Client: What chemical problem does this site pose for a nanobody?

Consultant: The target is the antitoxin component of a toxin-antitoxin system from Prevotella disiens. Its site is mostly helical, with leucines set among acidic side chains and lysines, so a binder has to cover greasy patches while accommodating charges of both signs. Every structure here is a model, and whether a mutation strengthens, weakens or preserves binding is decided by computation, with nothing measured.

Client: These are the sequences, numbered sequentially along each chain, without an antibody numbering scheme.

Target: MNIEYKNIELDKKRINDLASKVALMLEDEGVEGNEALAVLGCTSAFEMFYLATLKHVSPSEFYVLYNKILNTFYDESCVKLLKLENKQNNKKGGEQ

Starting nanobody: EVQLQASGGGLVQAGGSLRLSCAASGSSYDIKYMAWYRQSPGKERELVAKSALIYKQYADSVKGRFTISNDAAKNTVDLQMNSLKPEDTAVYYCNALVKSKDPGSGERYHVWGQGTQVTVSS

This is the structural model for those sequences.
């Protein structure tokens, strides 16, 4: 399944796999919690500026793309967390 | 002190499946992630898969064939290995990155389990 925006097509599975590598690398560096979130936010903001410079367009175009990407994966993460919570509750109450 | 116990290895024919399991025991620590590594004769130990909650990382050579899963309530990580090839023959090692719960310390360190042999015959 892909994310499409204008002439840009993104592979969600590939992005998830790479994002996992980044998140686990932050753990290896001892970066966690609010600091990890700040590092990722800063990196995203810098990347939007960098890409806009390369493409000679306003950073706002990449900010729109970023928010579409963020919303897609935020919604998917909420679903995953609900599934994990349901699995734990079923083990406590249902298996015996 | 954290200890890791791995199980599930053995001999299987090419194309077959095996499931490895690793359980962490001990107290006074937080597990940041759990992982499987492997080492073939004459080669360096290599990452196979790493997992923390929703985050999962795989070596390119096992993508699509191996699945890592973890159960935080049981402090276990499993590696489901499907479509096994002779190249997958190795000693498989469980690993965890842990953080001490001791106040003021926050030390991070790796814990290794004893290896379990996986042999895939032609």
């Amino acid at each position: 399944m892909n994310i499409e925006y204008k002439n840009i097509e993104l592979d969600k599975k590939r992005i998830n796999d790479l994002a996992s590598k980044v998140a686990l690398m932050l753990e290896d560096e001892g970066v966690e919690g609010n600091e990890a979130l700040a590092v990722l936010g800063c990196t995203s903001a810098f990347e939007m500026f960098y890409l806009a410079t390369l493409k000679h367009v306003s950073p706002s175009e990449f900010y729109v793309l970023y928010n579409k990407i963020l919303n897609t994966f935020y919604d998917e993460s909420c679903v995953k967390l609900l599934k994990l919570e349901n699995k734990q509750n079923n083990k406590k109450g249902g298996e015996q | 002190e954290v200890q890791l116990q791995a199980s599930g290895g053995g001999l299987v024919q090419a194309g077959g499946s095996l499931r490895l399991s690793c359980a962490a025991s001990g107290s006074s620590y937080d597990i940041k992630y759990m992982a499987w590594y492997r080492q073939s004769p004459g080669k360096e130990r290599e990452l196979v898969a790493k997992s923390a909650l929703i985050y999962k990382q795989y070596a390119d050579s096992v993508k699509g064939r191996f699945t890592i899963s973890n159960d935080a309530a049981k402090n276990t990580v499993d590696l489901q290995m499907n479509s096994l090839k002779p190249e997958d023959t190795a000693v498989y090692y469980c690993n965890a990155l842990v953080k001490s719960k001791d106040p003021g310390s926050g030390e991070r360190y790796h814990v290794w389990g004893q290896g379990t042999q996986v042999t895939v015959s032609s």

Each design mutates the parent sequence, meaning the best so far. What does Y33H in the nanobody's CDR1 do?

Consultant: Y33 lies against the target's L24, E27 and D28 and hydrogen bonds to D28. With histidine, predicted affinity is lower. No reliable bound pose emerges, but the shorter ring probably cannot both cover the leucine and reach the aspartate. Y33 stays.

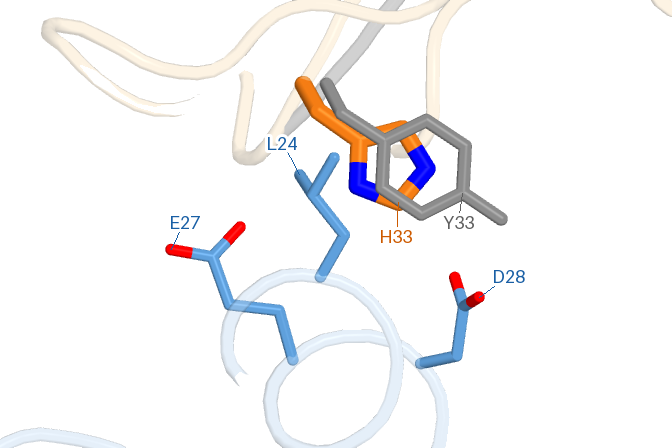
Y33H beside the target's L24, E27 and D28, with the old side chain gray, the new one orange and target residues blue. The close-ups each come from a single predicted structure, whose polar contacts are dashed; some don't hold up in repeat predictions, and the text doesn't count them.

Client: What about K50D with I54V, in CDR2?

Consultant: K50 rests on the target's L24 and forms a salt bridge with D28, while I54 only grazes S20, S77, K80 and L84. The pair is predicted to weaken binding greatly, and the model cannot place the nanobody with confidence. An aspartate facing D28 would turn attraction into repulsion, although the valine's share is unknown.

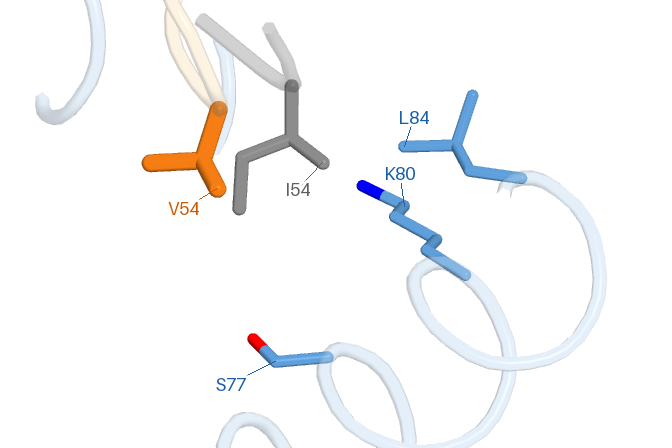
I54V overlaid on the parent's pose, near the target's S77, K80 and L84.

Client: Suppose K56T and Q57Y in CDR2 come with L97Y and K99N in CDR3.

Consultant: K56 makes a backbone hydrogen bond to the target's S20, Q57 touches K21, L97 touches E27, and K99 pairs with E32. Predicted affinity falls steeply, leaving no dependable pose. The removal of a charge partner for E32 and the bulk of the tyrosines are both plausible causes.

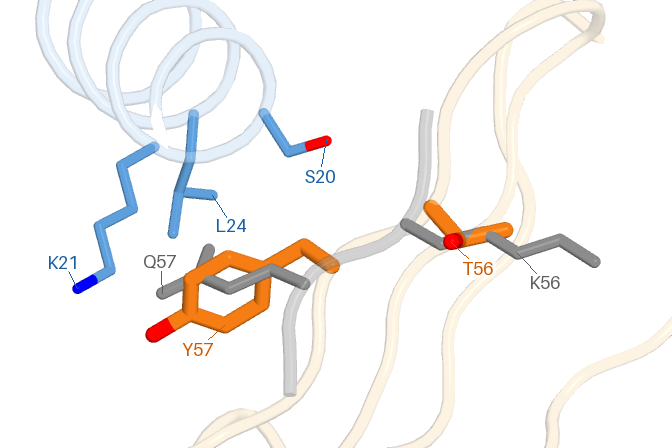
Q57Y and K56T with the target's S20, K21 and L24.

Client: How does the combination of Y33W, K50H, A52F and Y55M fare?

Consultant: All these nanobody residues meet the target's L24, though A52 only lightly. Y33 and K50 also bind D28, and Y55 covers S20 and A23. The design is predicted to be strongly deleterious. Its binding mode is uncertain, but larger rings at 33 and 52 may crowd L24, and a mostly neutral histidine is a poor substitute for lysine beside D28.

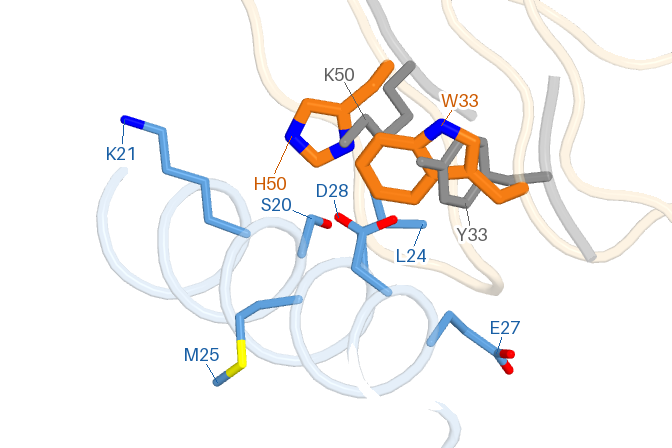
Y33W and K50H overlaid on the parent's pose, around the target's L24, E27 and D28.

Client: And Y33L, K50I, I54Q and K56R?

Consultant: Y33 and K50 supply the polar bonds to the target's D28, I54 sits loosely near K80 and L84, and K56 bonds to S20 through the backbone. Predicted affinity is far lower, with no trustworthy complex. Leucine and isoleucine cannot hydrogen bond through their side chains, so D28 may be covered without a partner, which is costly for a charged group.

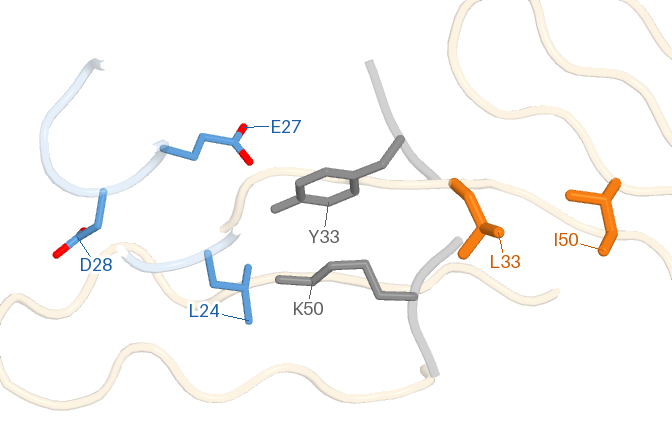
Y33L and K50I next to the target's L24, E27 and D28.

Client: What happens with Y33N, Y55I, L97D and R108N?

Consultant: Y33 and Y55 flank the target's L24, and L97 lies on E27. R108, in CDR3, forms salt bridges with E27 and E32, hydrogen bonds to the E27 backbone and touches G30. This set is expected to hurt badly, and the pose is unresolved. Removing a positive charge and adding a negative one probably suits this acidic patch poorly, though no single mutation can be blamed.

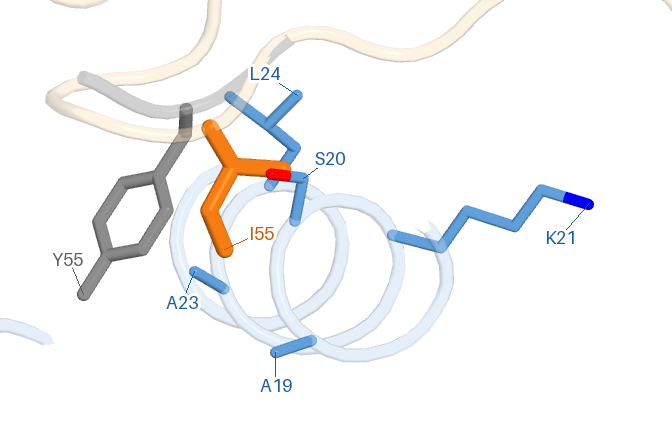
Y55I overlaid on the parent's pose, by the target's S20, A23 and L24.

Client: What does Q57H do by itself?

Consultant: In the starting nanobody, Q57 touches only the target's K21. Predicted affinity rises. H57 fits against D17, S20 and K21 and hydrogen bonds to D17. The nanobody's Y58 gains a backbone hydrogen bond to D17, and framework K63 trades an unfavorable approach to K21 for a salt bridge with D17. The compact polar ring seems to bring this whole edge into register. Q57H enters the parent sequence.

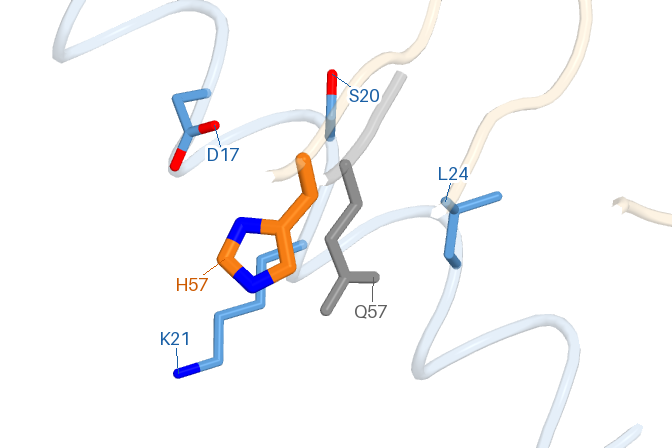
Q57H among the target's D17, S20, K21 and L24.

Client: On that parent, what about K32R with K56E?

Consultant: K32, in CDR1, touches the target's E27 and pairs with E32, and K56 has its backbone bond to S20. Together the mutations are predicted to strengthen binding. R32 forms salt bridges with both glutamates, as arginine's broad charged group allows. E56 keeps the S20 bond, which needs no particular side chain. The nanobody's I54 also settles onto S77, while its K74 comes near the target's like-charged K91. The added salt bridge is a likely contributor, but neither mutation is seen alone. Both are carried forward.

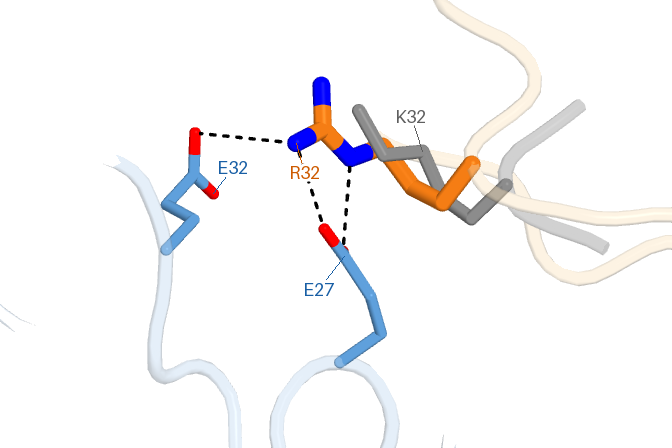
K32R facing the target's E27 and E32.

Client: How does L97K compare?

Consultant: L97 leans on the target's E27. Lysine there is predicted to be highly deleterious. It does form a salt bridge with D28, and the nanobody's L53 gains contact with L84. However, R108 loses its hydrogen bond to the E27 backbone, and H57 no longer nestles against D17 and S20. The new charge pair apparently shifts the nanobody at the expense of better contacts, so L97 remains.

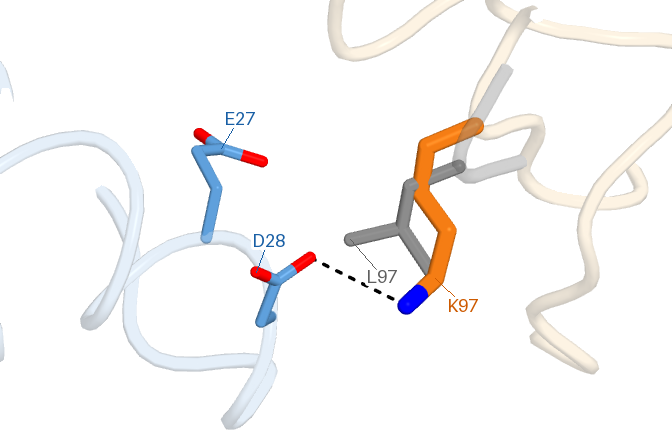
L97K with the target's E27 and D28.

Client: Take I31V, L53V, Y55L and L97H together.

Consultant: I31, in CDR1, has no steady contact with the target. L53 now rests on L81, Y55 on S20, A23 and L24, and L97 on E27. Predicted affinity is higher. H97 keeps the E27 contact and adds a hydrogen bond to its backbone, and L55 covers the same residues as the tyrosine. V53 only brushes L81 and L84, and V31 still has no steady contact. The nanobody's K50 loses its salt bridge with D28, and K74 moves clear of K91. The new hydrogen bond and the relieved repulsion may both help, but credit cannot be divided. The whole set joins the parent sequence.

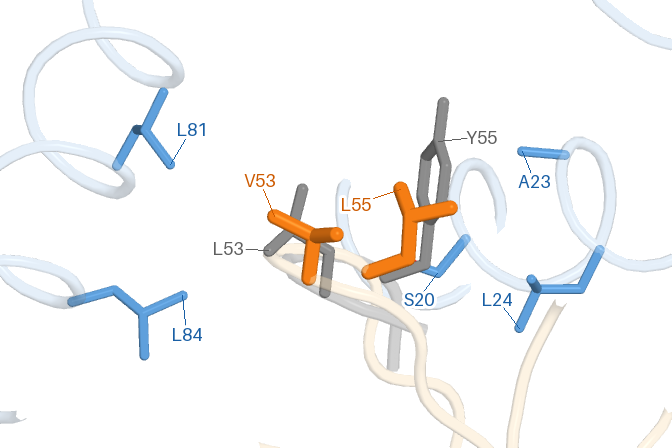
Y55L and L53V with the target's S20, A23, L24, L81 and L84.

Client: What is the effect of R32M with Y33E?

Consultant: R32 bridges the target's E27 and E32, while Y33 covers L24 and bonds to D28. Predicted affinity falls sharply, and no convincing pose remains. The likely trouble is electrostatic, since a positive charge disappears and a glutamate arrives beside E27 and D28.

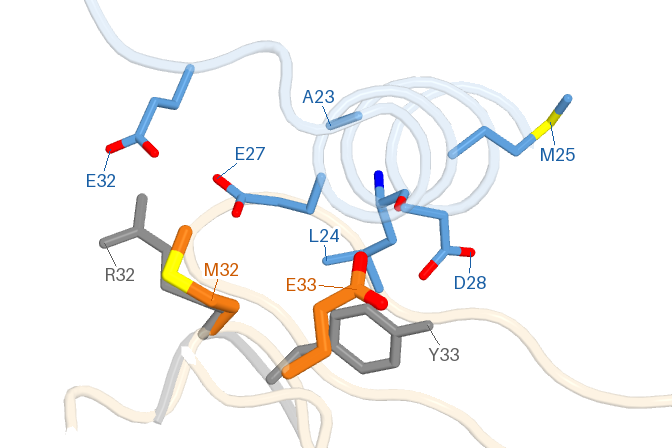
Y33E and R32M overlaid on the parent's pose, near the target's L24, E27, D28 and E32.

Client: And H57Q in the current parent?

Consultant: H57 hydrogen bonds to the target's D17 and also contacts S20 and K21. Restoring glutamine is expected to hurt. Q57 touches only K21, the nanobody's Y58 loses its bond to D17, K63 again approaches K21, and H97 no longer lies snugly on E27. K50 regains its salt bridge with D28, evidently without compensating. This supports the value of histidine in a second background, and it stays.

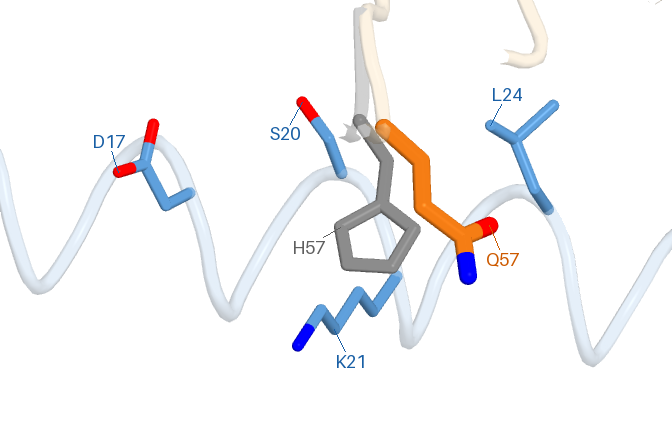
H57Q beside the target's D17, S20, K21 and L24.

Client: What about L55W and K99N?

Consultant: L55 sits on the target's S20, A23 and L24, and K99 pairs with E32. The design is predicted to weaken binding severely, and its placement is unreliable. Tryptophan may be too large against the helix, or the missing lysine may matter more. K99N also appears in an earlier design with much lower predicted affinity, but never alone.

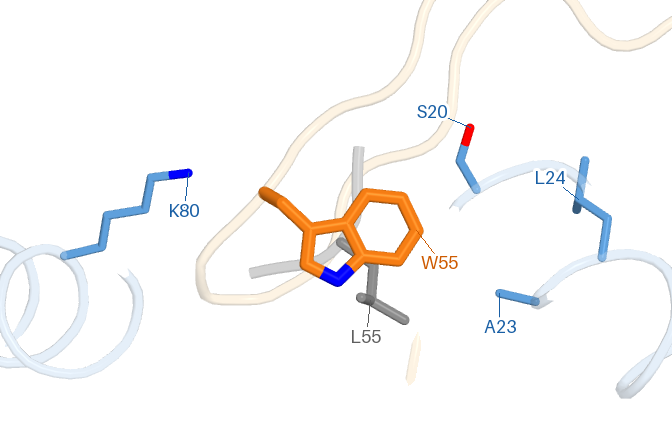
L55W near the target's S20, A23, L24 and K80.

Client: Consider V53R, I54F, E56D and H57Y, all in CDR2.

Consultant: V53 skims the target's L81 and L84, I54 lies on S77, K80 and L81, E56 bonds to S20, and H57 engages D17, S20 and K21. Predicted affinity is much lower. R53 hardly reaches L84, F54 shifts to K80, L81 and L84, D56 keeps the backbone bond, and Y57 touches only K21. K50 recovers its D28 salt bridge, but the unmutated L55 loses its hold on S20, A23 and L24. The bulkier side chains probably lever the loop off that helix. The parent is kept.

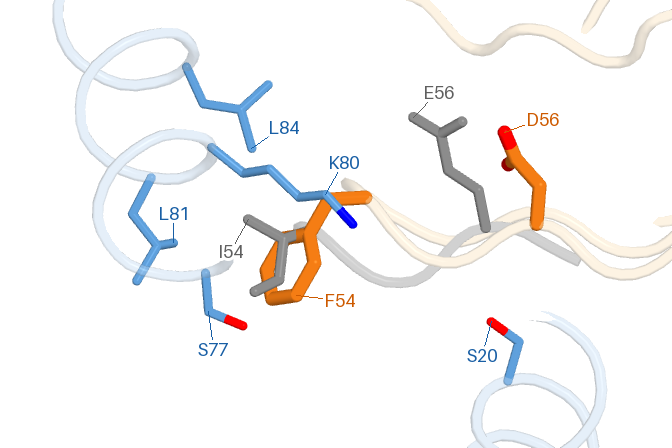
I54F and E56D with the target's S20, S77, K80, L81 and L84.

Client: What does V53T change?

Consultant: V53 has only glancing contact with the target's L81 and L84. The mutation is predicted to be neutral. Threonine has nearly the same shape and just brushes L84, so its hydroxyl probably costs little at this loosely packed edge. Valine is retained.

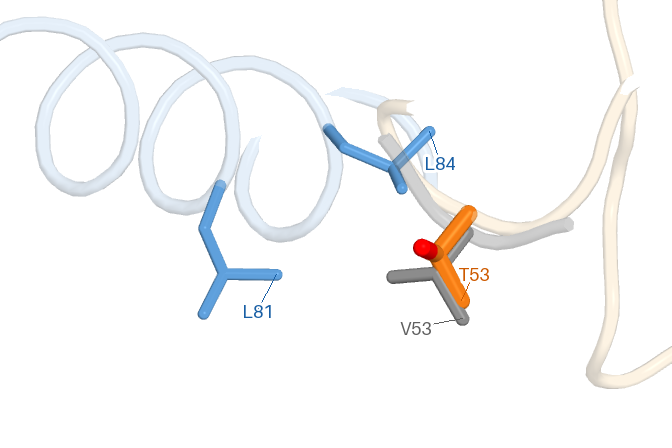
V53T next to the target's L81 and L84.

Client: And L55P?

Consultant: L55 covers the target's S20, A23 and L24. With proline, predicted affinity falls a long way, and the model finds no credible pose. Proline offers less nonpolar reach and restricts the backbone, which may also disturb the neighboring bond from the nanobody's E56 to S20.

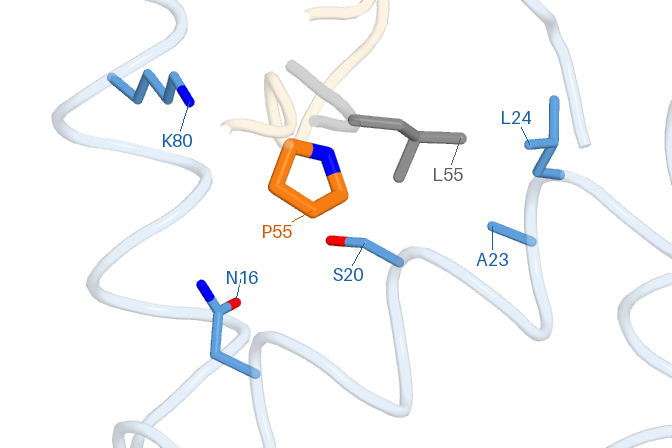
L55P with the target's N16, S20, A23, L24 and K80.

Client: Which design is best overall?

Consultant: It is the one carrying I31V, K32R, L53V, Y55L, K56E, Q57H and L97H. Its predicted affinity is far higher than the starting nanobody's, and its interface is modelled with confidence.

Final nanobody: EVQLQASGGGLVQAGGSLRLSCAASGSSYDVRYMAWYRQSPGKERELVAKSAVILEHYADSVKGRFTISNDAAKNTVDLQMNSLKPEDTAVYYCNAHVKSKDPGSGERYHVWGQGTQVTVSS

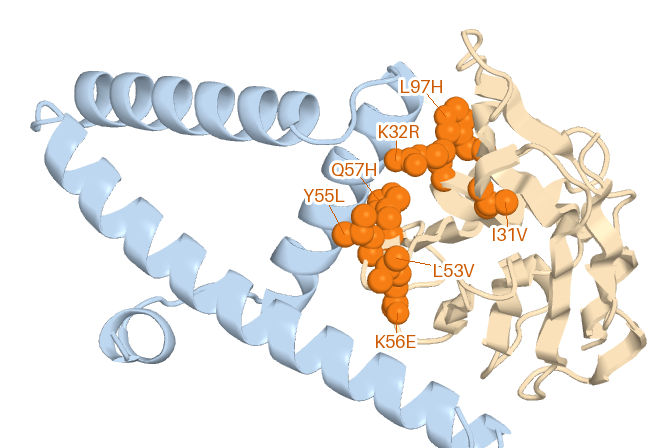
The final complex, with the target pale blue, the nanobody pale orange and side chains that differ from the start shown as orange spheres.

Client: What does this target want from a binder?

Consultant: The predictions favor a nonpolar center with well-placed polar partners around it. Around the target's L24, they favor Y33, which also hydrogen bonds to D28, leucine at 55, and the stalk of K50, whose salt bridge appears dispensable. I54 covers the patch at S77, K80 and L81. The acidic E27 and E32 suit the nanobody's positive R32, K99 and R108, with H97 bonding to the E27 backbone. Histidine at 57 has the clearest support, engaging D17 alongside Y58 and K63. Position 53 accepts valine or threonine, and 56 contributes through its backbone.

The predictions argue against histidine at 33, proline at 55, glutamine at 57 and lysine at 97. Less certainly, since these changes come in combinations, they disfavor acidic residues facing E27 and D28, removing the positive partners of E32, and extra bulk in CDR2.